# Reading a Binder Interface on a Sigma-70 Region 4 Domain

## The target and its site

The target is a bacterial RNA polymerase sigma-70 region 4 domain-containing protein. In sigma factors, region 4 is the part that recognises the promoter's −35 element.

Target sequence: MNESKLEIQFKLHPSPGINRSGEQPLAETASARGQLPRVTQVLALAIHFQEALSRGEAQDYADLARIGGVSRERISQIMKLLWLAPSIQQEVLYLPPTPGGKYPISELSVRRIAKLLPWDVQREEWTRLKEQVSVA

The binder is a 68-residue minibinder.

Starting design: SWLELFEKFAKDPLSPTEISSIQFIFKQFGFEKKLENKEYYKKLKRYVRQFVDDDEVVDMIIEAFINQ

The two are predicted to dock like this:
């Protein structure tokens, strides 16, 4: 299987429950409702990369960087999102589409939460961040 | 195994997704002999303390992981 083809398929056709609508292009569906937030797309990509490592389709982060056409540093940033507690990952994955994929919660802010290692600390910060966005 | 000890002494049952995430986190600490560094050991210990209340058991779990 071509690694570039697999990555493109995941970006265009997320898990079957999210955007699989027969032959209609995802882009047309996304235009009608907006696009998934950037942080959601990056987390989905991180999950995809972890699956590739688990299946032996990539050997390490350097290999993922070569396959994905990005720097090893970018792979490290992407994969950092997997340090999030499962509950936070689920909330991020299920964020609704927005116009242009813009969302008040940035990938950077979520990556900073992932660096807090203990999940209870992450959940406290995640709640605080969501409250700030809701009030504003 | 370290995971069997972890599951046995966790104060609440762990879901399959939590187990997968815990395994991912532990794997990250297994690279480059990170757990020989006291600061990384303390970080992992604080992480495990969320799930396991007994400090001696936390050390047992981490040592089992190191020696696997």
């Amino acid at each position: 299987m071509n690694e570039s083809k697999l990555e493109i398929q995941f970006k265009l056709h997320p898990s079957p429950g999210i955007n699989r609508s027969g032959e209609q292009p995802l882009a047309e569906t996304a235009s009608a409702r907006g696009q998934l937030p950037r942080v959601t797309q990056v987390l989905a990509l991180a999950i995809h990369f972890q699956e590739a490592l688990s299946r032996g389709e990539a050997q390490d982060y350097a290999d993922l960087a070569r396959i994905g056409g990005v720097s090893r540093e970018r792979i490290s940033q992407i994969m950092k999102l997997l340090w999030l507690a499962p509950s936070i990952q689920q909330e991020v994955l299920y964020l609704p589409p927005t116009p242009g994929g813009k969302y008040p919660i940035s990938e950077l802010s979520v990556r900073r939460i992932a660096k807090l290692l203990p999940w209870d600390v992450q959940r406290e910060e995640w709640t605080r961040l969501k409250e700030q966005v809701s009030v504003a | 195994s370290w995971l069997e000890l972890f599951e046995k002494f966790a104060k609440d049952p762990l879901s399959p997704t939590e187990i997968s995430s815990i395994q991912f986190i532990f794997k990250q600490f297994g690279f480059e002999k990170k757990l020989e560094n006291k600061e990384y050991y303390k970080k992992l210990k604080r992480y495990v303390r969320q799930f396991v209340d007994d400090d001696e058991v936390v050390d047992m779990i981490i040592e089992a992981f190191i020696n696997q």

The site joins two patches of the target. One is helical and greasy, with Met79, Leu82, Trp83 and Pro86, and has the polar Gln50 and Tyr61 beside it. The other runs from Lys115 through Leu117, Pro118 and Trp119 to Asp120 and Val121. The binder meets them with its helices 2 and 3. Structures and gains or losses in binding alike are computed here, not measured.

Each mutant below is compared with the working design, the best one so far.

## Helices 2 and 3 over Trp83 and Trp119

On helix 2 of the binder, Glu18 packs on target Trp119, and Ile22 only grazes it. Does E18V/I22M make the binder–target association less stable?

Prediction: yes, much less stable, so the starting design remains the working design. Val18 now leans on Pro86, while Met22 takes up Trp119. These contacts do not explain so large a loss.

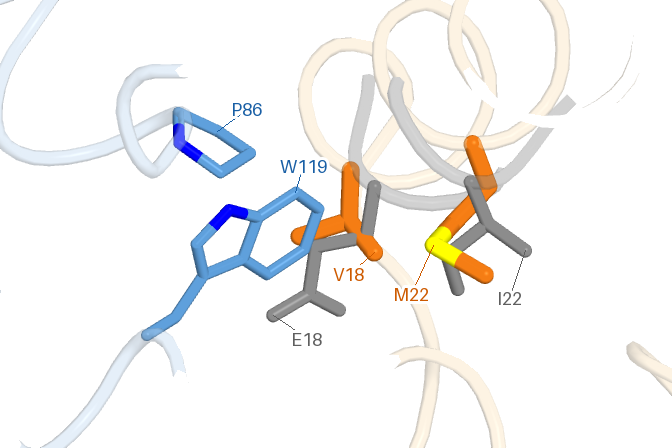
Close-up of E18V/I22M with the old side chains in gray, the new ones in orange and target residues Pro86 and Trp119 in blue. The close-ups each come from a single predicted structure, whose polar contacts are dashed; the text goes by what most predictions agree on, which may be fewer bonds.

Ile25, on helix 2, packs on Trp83 and Leu117. Gln50, on helix 3, packs on Pro118 and Trp119 and hydrogen-bonds to the backbone of Trp119 and Asp120. Verdict on I25Y/Q50W?

Prediction: strongly detrimental; the working design is unchanged. The model finds no reliable placement for either new residue. Both are bulkier than those they replace, which may be the trouble, but the two changes cannot be separated here.

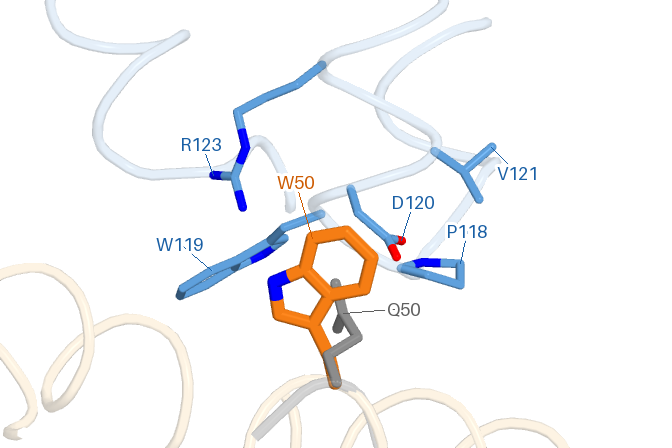
Close-up of Q50W, laid onto the earlier design's pose, with target residues Pro118, Trp119, Asp120, Val121 and Arg123.

Gln28, further along helix 2, packs on Trp83. Does Q28W favour binding or disfavour it?

Prediction: disfavours it, by a wide margin, and Gln28 stays. Trp28 still packs on Trp83, so the contact itself survives. Perhaps a large, mostly nonpolar side chain suits this spot less well than a smaller polar one.

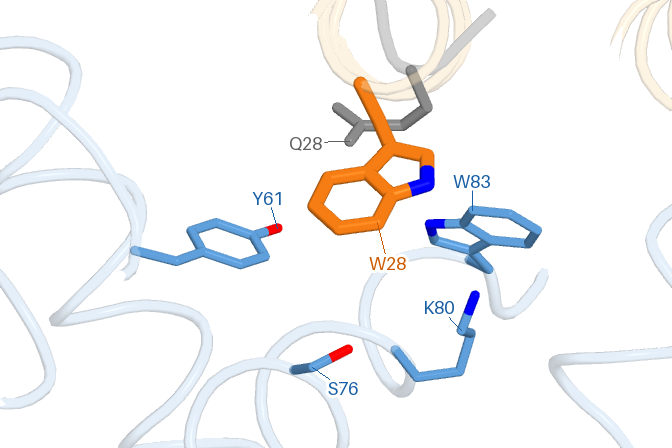
Close-up of Q28W with target residues Tyr61, Ser76, Lys80 and Trp83.

Ile25 returns, this time changed alone; it sits against Trp83 and Leu117. Does I25W strengthen how the binder holds onto the target?

Prediction: no, binding gets much weaker, and Ile25 is kept. Trp25 has no dependable modelled position. Its size is the likely problem, since it is far larger than isoleucine.

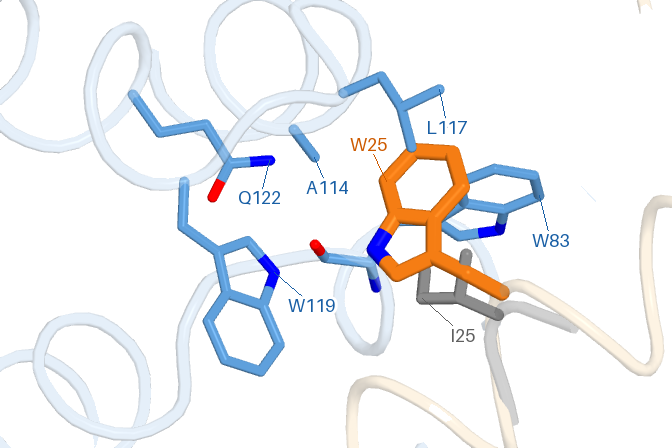
Close-up of I25W, laid onto the earlier design's pose, with target residues Trp83, Ala114, Leu117, Trp119 and Gln122.

Phe29, on helix 2, packs on Trp83 and Leu117; Tyr47, on helix 3, packs on Leu117 and Trp119. Does F29W/Y47P make the association less stable?

Prediction: yes, far less stable, and the working design stands. Neither new residue can be placed with confidence. Pro47 brings no aromatic ring to Leu117 and Trp119, which may contribute, though Trp29 could be equally to blame.

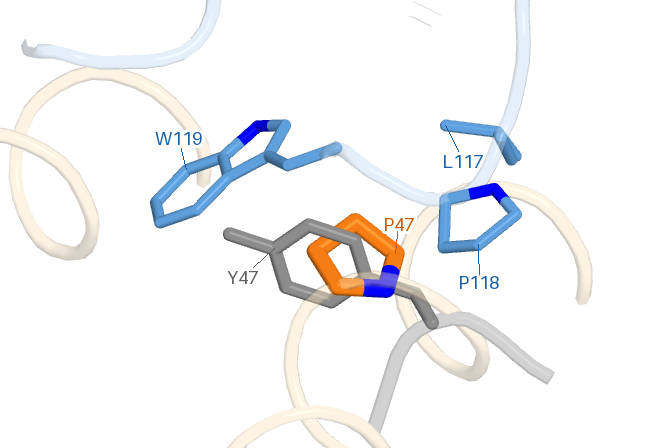
Close-up of Y47P with target residues Leu117, Pro118 and Trp119.

## The Leu82 pocket and the loop beside it

Phe24, on helix 2, packs on Gln50, Leu82 and Trp83 of the target. Verdict on F24Y?

Prediction: detrimental, so Phe24 stays. Tyr24 gains hydrogen bonds to Tyr61 and to the backbone of Met79, but no longer packs on Trp83. The added polar group probably sits less comfortably among greasy neighbours.

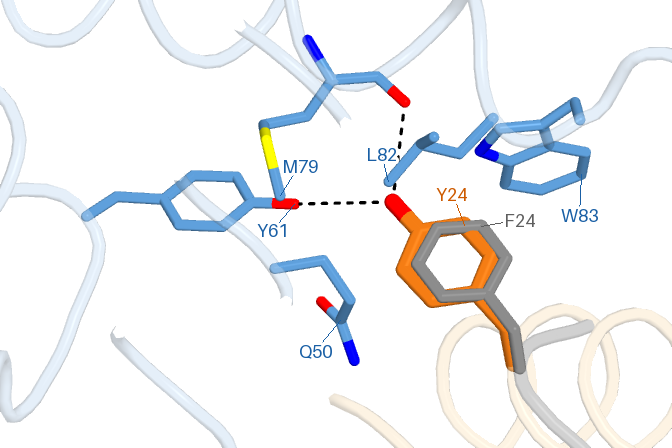
Close-up of F24Y with target residues Gln50, Tyr61, Met79, Leu82 and Trp83.

The same change now comes with two others: Gln28, which packs on Trp83, and Tyr47, which packs on Leu117 and Trp119. Does F24Y/Q28D/Y47F favour binding or disfavour it?

Prediction: favours it, and this mutant becomes the working design. Tyr24 hydrogen-bonds to Tyr61, Asp28 hydrogen-bonds to Trp83, and Phe47 keeps both of the contacts Tyr47 had. Since F24Y alone is predicted to hurt, the gain likely depends on Q28D, Y47F or both; nothing here says which.

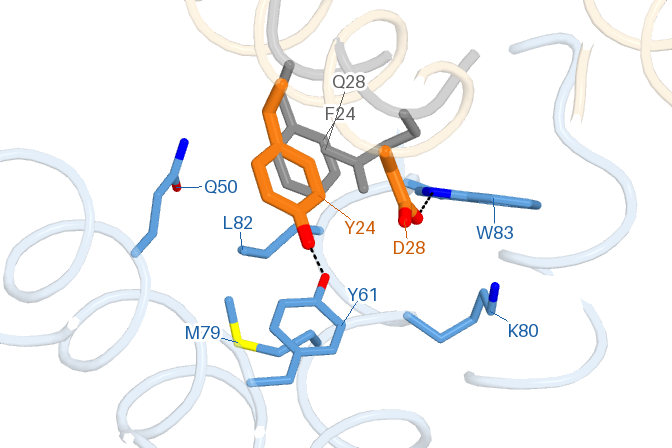
Close-up of F24Y/Q28D with target residues Gln50, Tyr61, Met79, Lys80, Leu82 and Trp83.

In this new working design, Ser20 on helix 2 just brushes Gln50, and Phe31, in the loop after that helix, packs on Tyr61. Does S20K/F31G strengthen how the binder holds onto the target?

Prediction: yes, it strengthens binding, and both changes are carried forward. Yet neither Lys20 nor Gly31 holds a lasting contact. Tyr24 picks up Trp83, while Glu32 loses a salt bridge with Arg72. The contacts do not explain the gain.

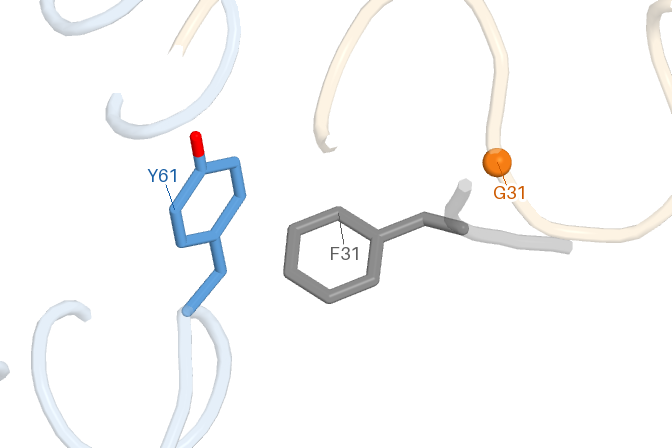
Close-up of F31G with target residue Tyr61.

## Phe29, Arg46 and Ile25 around Leu117

Asp12 lies in a binder loop, away from the target, whereas Phe29 packs on Trp83 and Leu117. Does D12N/F29I make the association less stable?

Prediction: yes, much less stable; the working design is kept. Ile29 still reaches both target residues, but without an aromatic ring to set against Trp83. That may matter, though D12N is not ruled out.

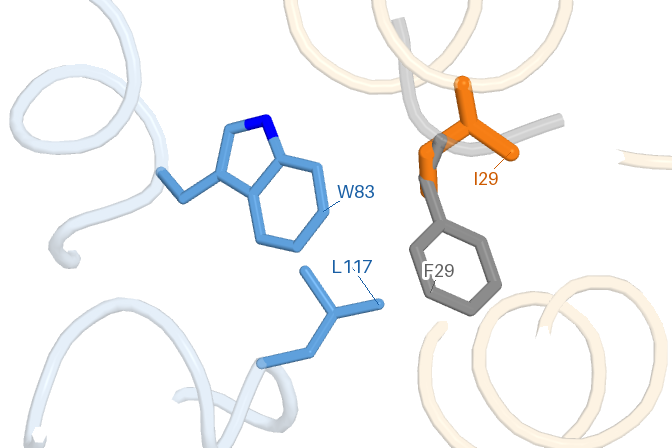
Close-up of F29I with target residues Trp83 and Leu117.

Arg46, on helix 3, packs on Pro118 and forms a salt bridge with Asp120. Verdict on R46Y?

Prediction: detrimental, and Arg46 remains. Tyr46 still packs on Pro118, but the salt bridge is gone. Whether that loss accounts for the drop cannot be settled from this mutant alone.

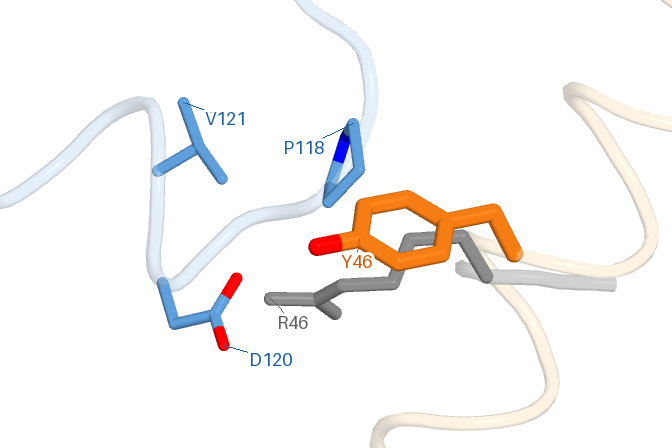
Close-up of R46Y with target residues Pro118, Asp120 and Val121.

In the working design Ile25 packs on Trp83 and Trp119, and Phe29 on Trp83 and Leu117. Does I25T/F29L favour binding or disfavour it?

Prediction: disfavours it strongly, so neither change is kept. Leu29 retains its partners, but Thr25 makes only slight contact with Leu82 and Trp83, and Phe47 lets go of Leu117. Threonine is smaller and more polar than isoleucine, a plausible part of the loss.

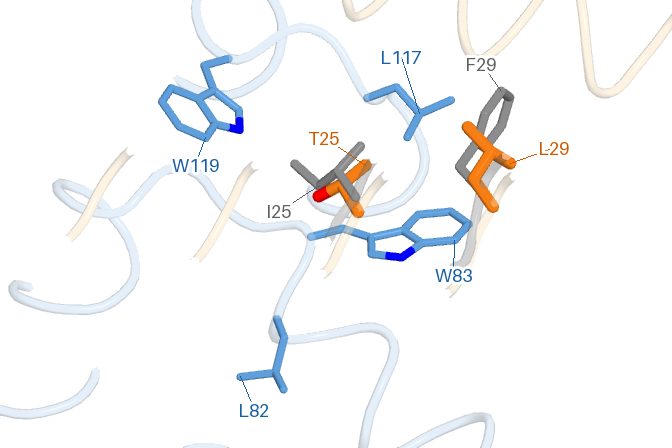
Close-up of I25T/F29L with target residues Leu82, Trp83, Leu117 and Trp119.

## Gln50 and its neighbours at Trp119 and Asp120

Glu18 packs on Trp119, and Phe29 on Trp83 and Leu117. Gln50 packs on Pro118, Trp119 and Asp120 and hydrogen-bonds to the backbone of Trp119 and Asp120. Does E18D/F29E/Q50G strengthen how the binder holds onto the target?

Prediction: no, binding gets much weaker, and the working design stays. None of the three new residues has a trustworthy position. Glu29 puts a charge where a greasy ring was, and Gly50 has no side chain to bond with; either could contribute.

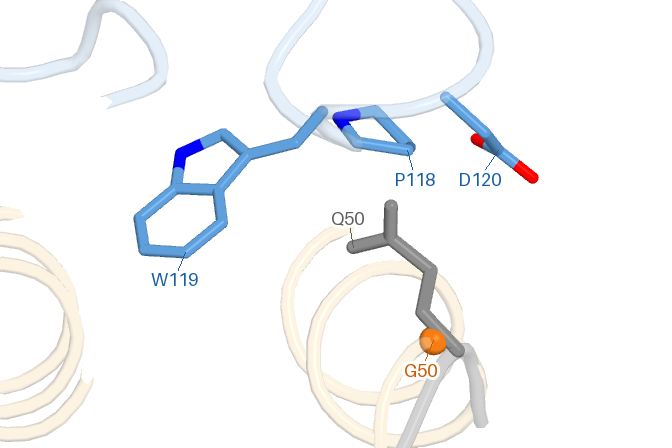
Close-up of Q50G, laid onto the earlier design's pose, with target residues Pro118, Trp119 and Asp120.

Now Gln50 changes by itself, with the same packing and backbone hydrogen bonds at stake. Does Q50L make the association less stable?

Prediction: yes, far less stable, and Gln50 is retained. The model cannot place Leu50 reliably. Leucine is close to glutamine in size but cannot hydrogen-bond through its side chain, so the lost polarity is the likely reason.

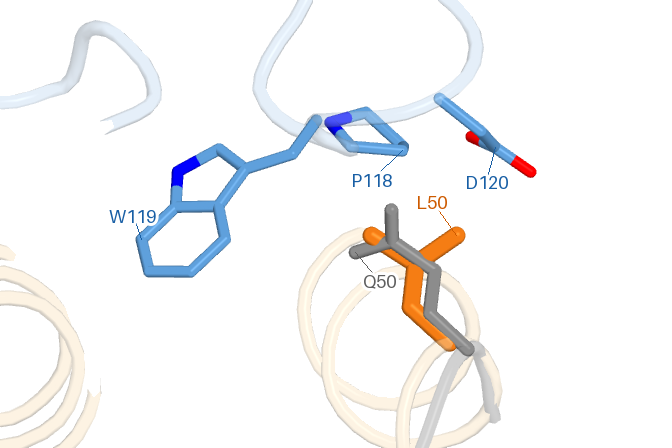
Close-up of Q50L, laid onto the earlier design's pose, with target residues Pro118, Trp119 and Asp120.

Phe47 packs on Leu117 and Trp119, one helical turn or so before Gln50 and its hydrogen bonds. Verdict on F47I/Q50P?

Prediction: strongly detrimental; the working design holds. Both new residues lack a clear modelled position. Ile47 gives up the aromatic ring and Pro50 the polar side chain, so either or both may be responsible.

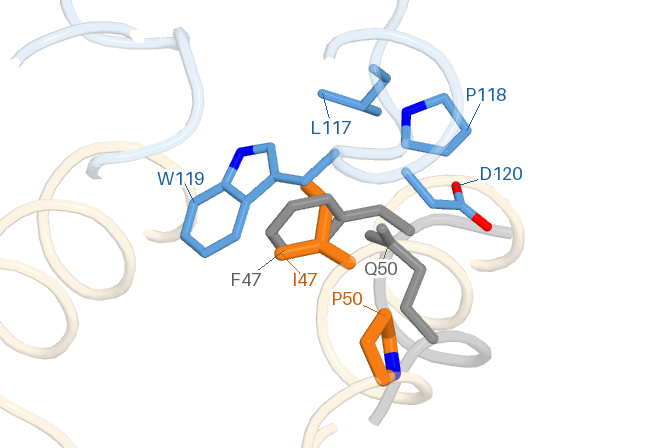
Close-up of F47I/Q50P with target residues Leu117, Pro118, Trp119 and Asp120.

Arg46, with its Pro118 packing and its salt bridge to Asp120, is changed again. Does R46E favour binding or disfavour it?

Prediction: neither, it seems, and the working design keeps Arg46. Glu46 merely skims Pro118, and the salt bridge is lost, as it was with Tyr46. Losing that bridge therefore need not be costly, and the contacts do not show why glutamate is tolerated better than tyrosine.

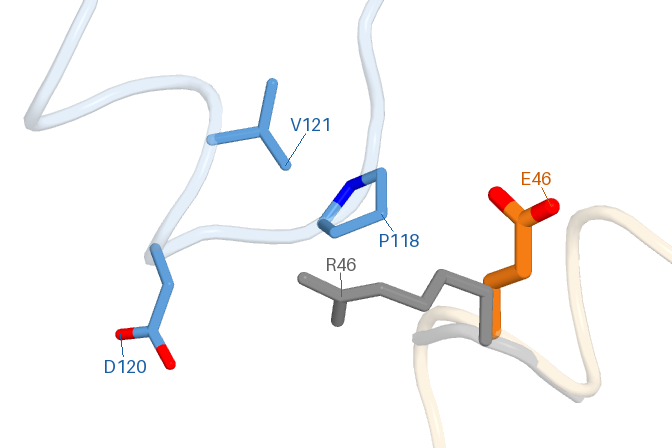
Close-up of R46E with target residues Pro118, Asp120 and Val121.

Phe29 packs on Trp83 and Leu117; Lys43, on helix 3, packs on Leu117 and hydrogen-bonds to the backbone of Lys115; Gln50 holds Pro118, Trp119 and Asp120. Does F29Y/K43Q/Q50D strengthen how the binder holds onto the target?

Prediction: no, binding gets much weaker, and all three changes are dropped. Tyr29 keeps its partners, Gln43 loses the hydrogen bond, and Asp50 keeps only the one to the backbone of Trp119. Asp50 also sits near Asp120, where like charges probably repel, but the blame cannot be divided.

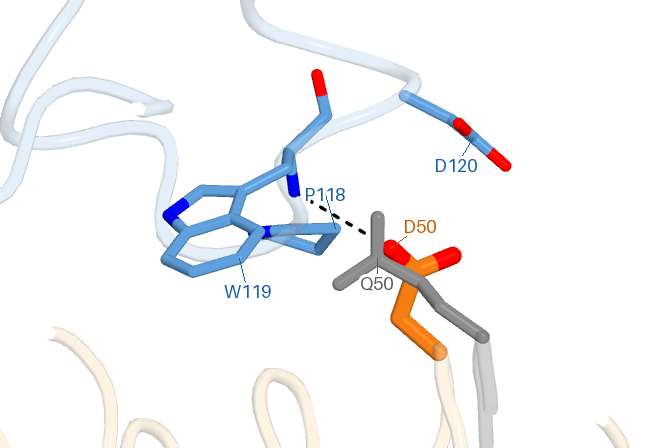
Close-up of Q50D with target residues Pro118, Trp119 and Asp120.

## Leu82 and Leu117 once more

Tyr24 of the working design hydrogen-bonds to Tyr61 and packs on Leu82 and Trp83. Does Y24F make the association less stable?

Prediction: no, it becomes more stable, and this mutant is the new working design. Phe24 gives up the hydrogen bond and packs on Met79, Leu82 and Trp83. A fully nonpolar ring likely suits these neighbours better, in keeping with the predicted harm from F24Y in the starting design.

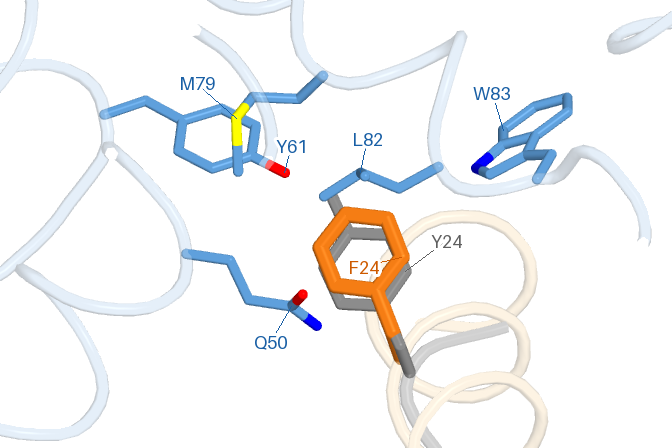
Close-up of Y24F with target residues Gln50, Tyr61, Met79, Leu82 and Trp83.

Phe29 packs on Trp83 and Leu117, and Leu44, on helix 3, lightly touches Leu117. Verdict on F29M/L44H?

Prediction: strongly detrimental, so the working design is unchanged. Met29 holds Trp83 but not Leu117, His44 has no stable partner, and Phe47 also loses Leu117. Swapping nonpolar Leu44 for a more polar histidine, or losing the ring at 29, could each weaken this greasy contact.

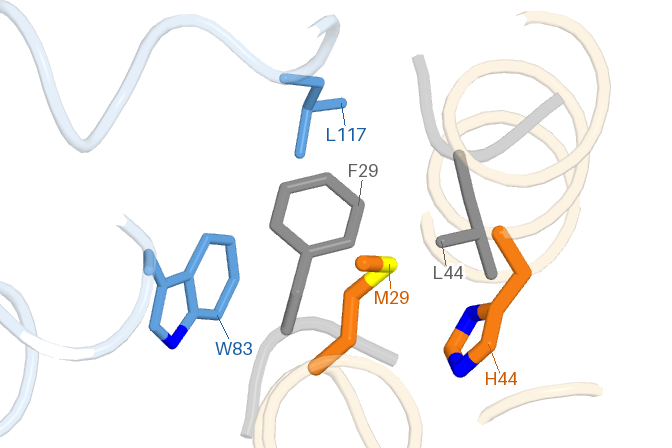
Close-up of F29M/L44H with target residues Trp83 and Leu117.

## The design that results

The best design overall is the Y24F mutant. It differs from the start by S20K, Q28D, F31G and Y47F, and is predicted to bind far better.

Final design: SWLELFEKFAKDPLSPTEIKSIQFIFKDFGGEKKLENKEYYKKLKRFVRQFVDDDEVVDMIIEAFINQ

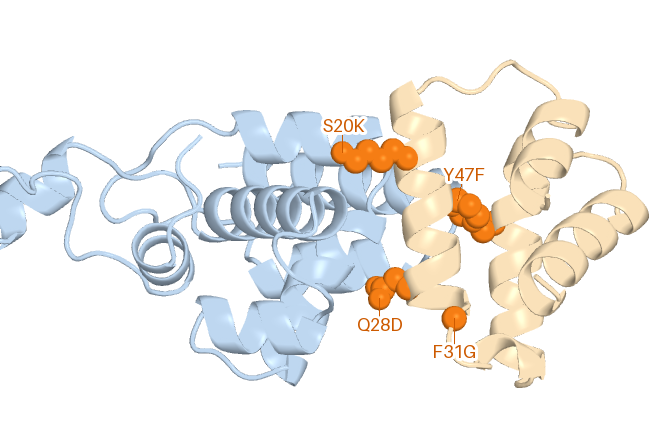
The whole final complex, with the target in pale blue, the binder in pale orange and the side chains that differ from the start as orange spheres.

## What this target wants from a binder

The predictions favor a greasy, well-fitted helix 2. Position 24 wants phenylalanine against Met79, Leu82 and Trp83; tyrosine is the weaker choice in both direct comparisons. Position 25 wants isoleucine: tryptophan alone is predicted to cost a great deal, and tyrosine and threonine fare badly in company. Position 29 seems to want phenylalanine between Trp83 and Leu117. Six replacements there all belong to much weaker mutants, though each came with other changes.

Position 28 suits a small polar residue. Aspartate hydrogen-bonds to Tyr61 and Trp83 in the final model, though its own share of the gain is untested; tryptophan is best avoided.

On helix 3, Gln50 is the clearest requirement, pairing packing with hydrogen bonds to the backbone of Trp119 and Asp120. Leucine alone is predicted to be very costly, and an acid there sits close to Asp120. Position 47 appears to want an aromatic ring on Leu117 and Trp119, and Lys43 adds a hydrogen bond to the backbone of Lys115, though neither was tested alone. Position 46 is more forgiving: arginine and glutamate come out about equal, tyrosine worse.

Finally, contacts are not the whole story. Lys20 and Gly31 touch nothing lastingly, yet arrive with a predicted gain, so a contact list is best read as a guide, not a verdict.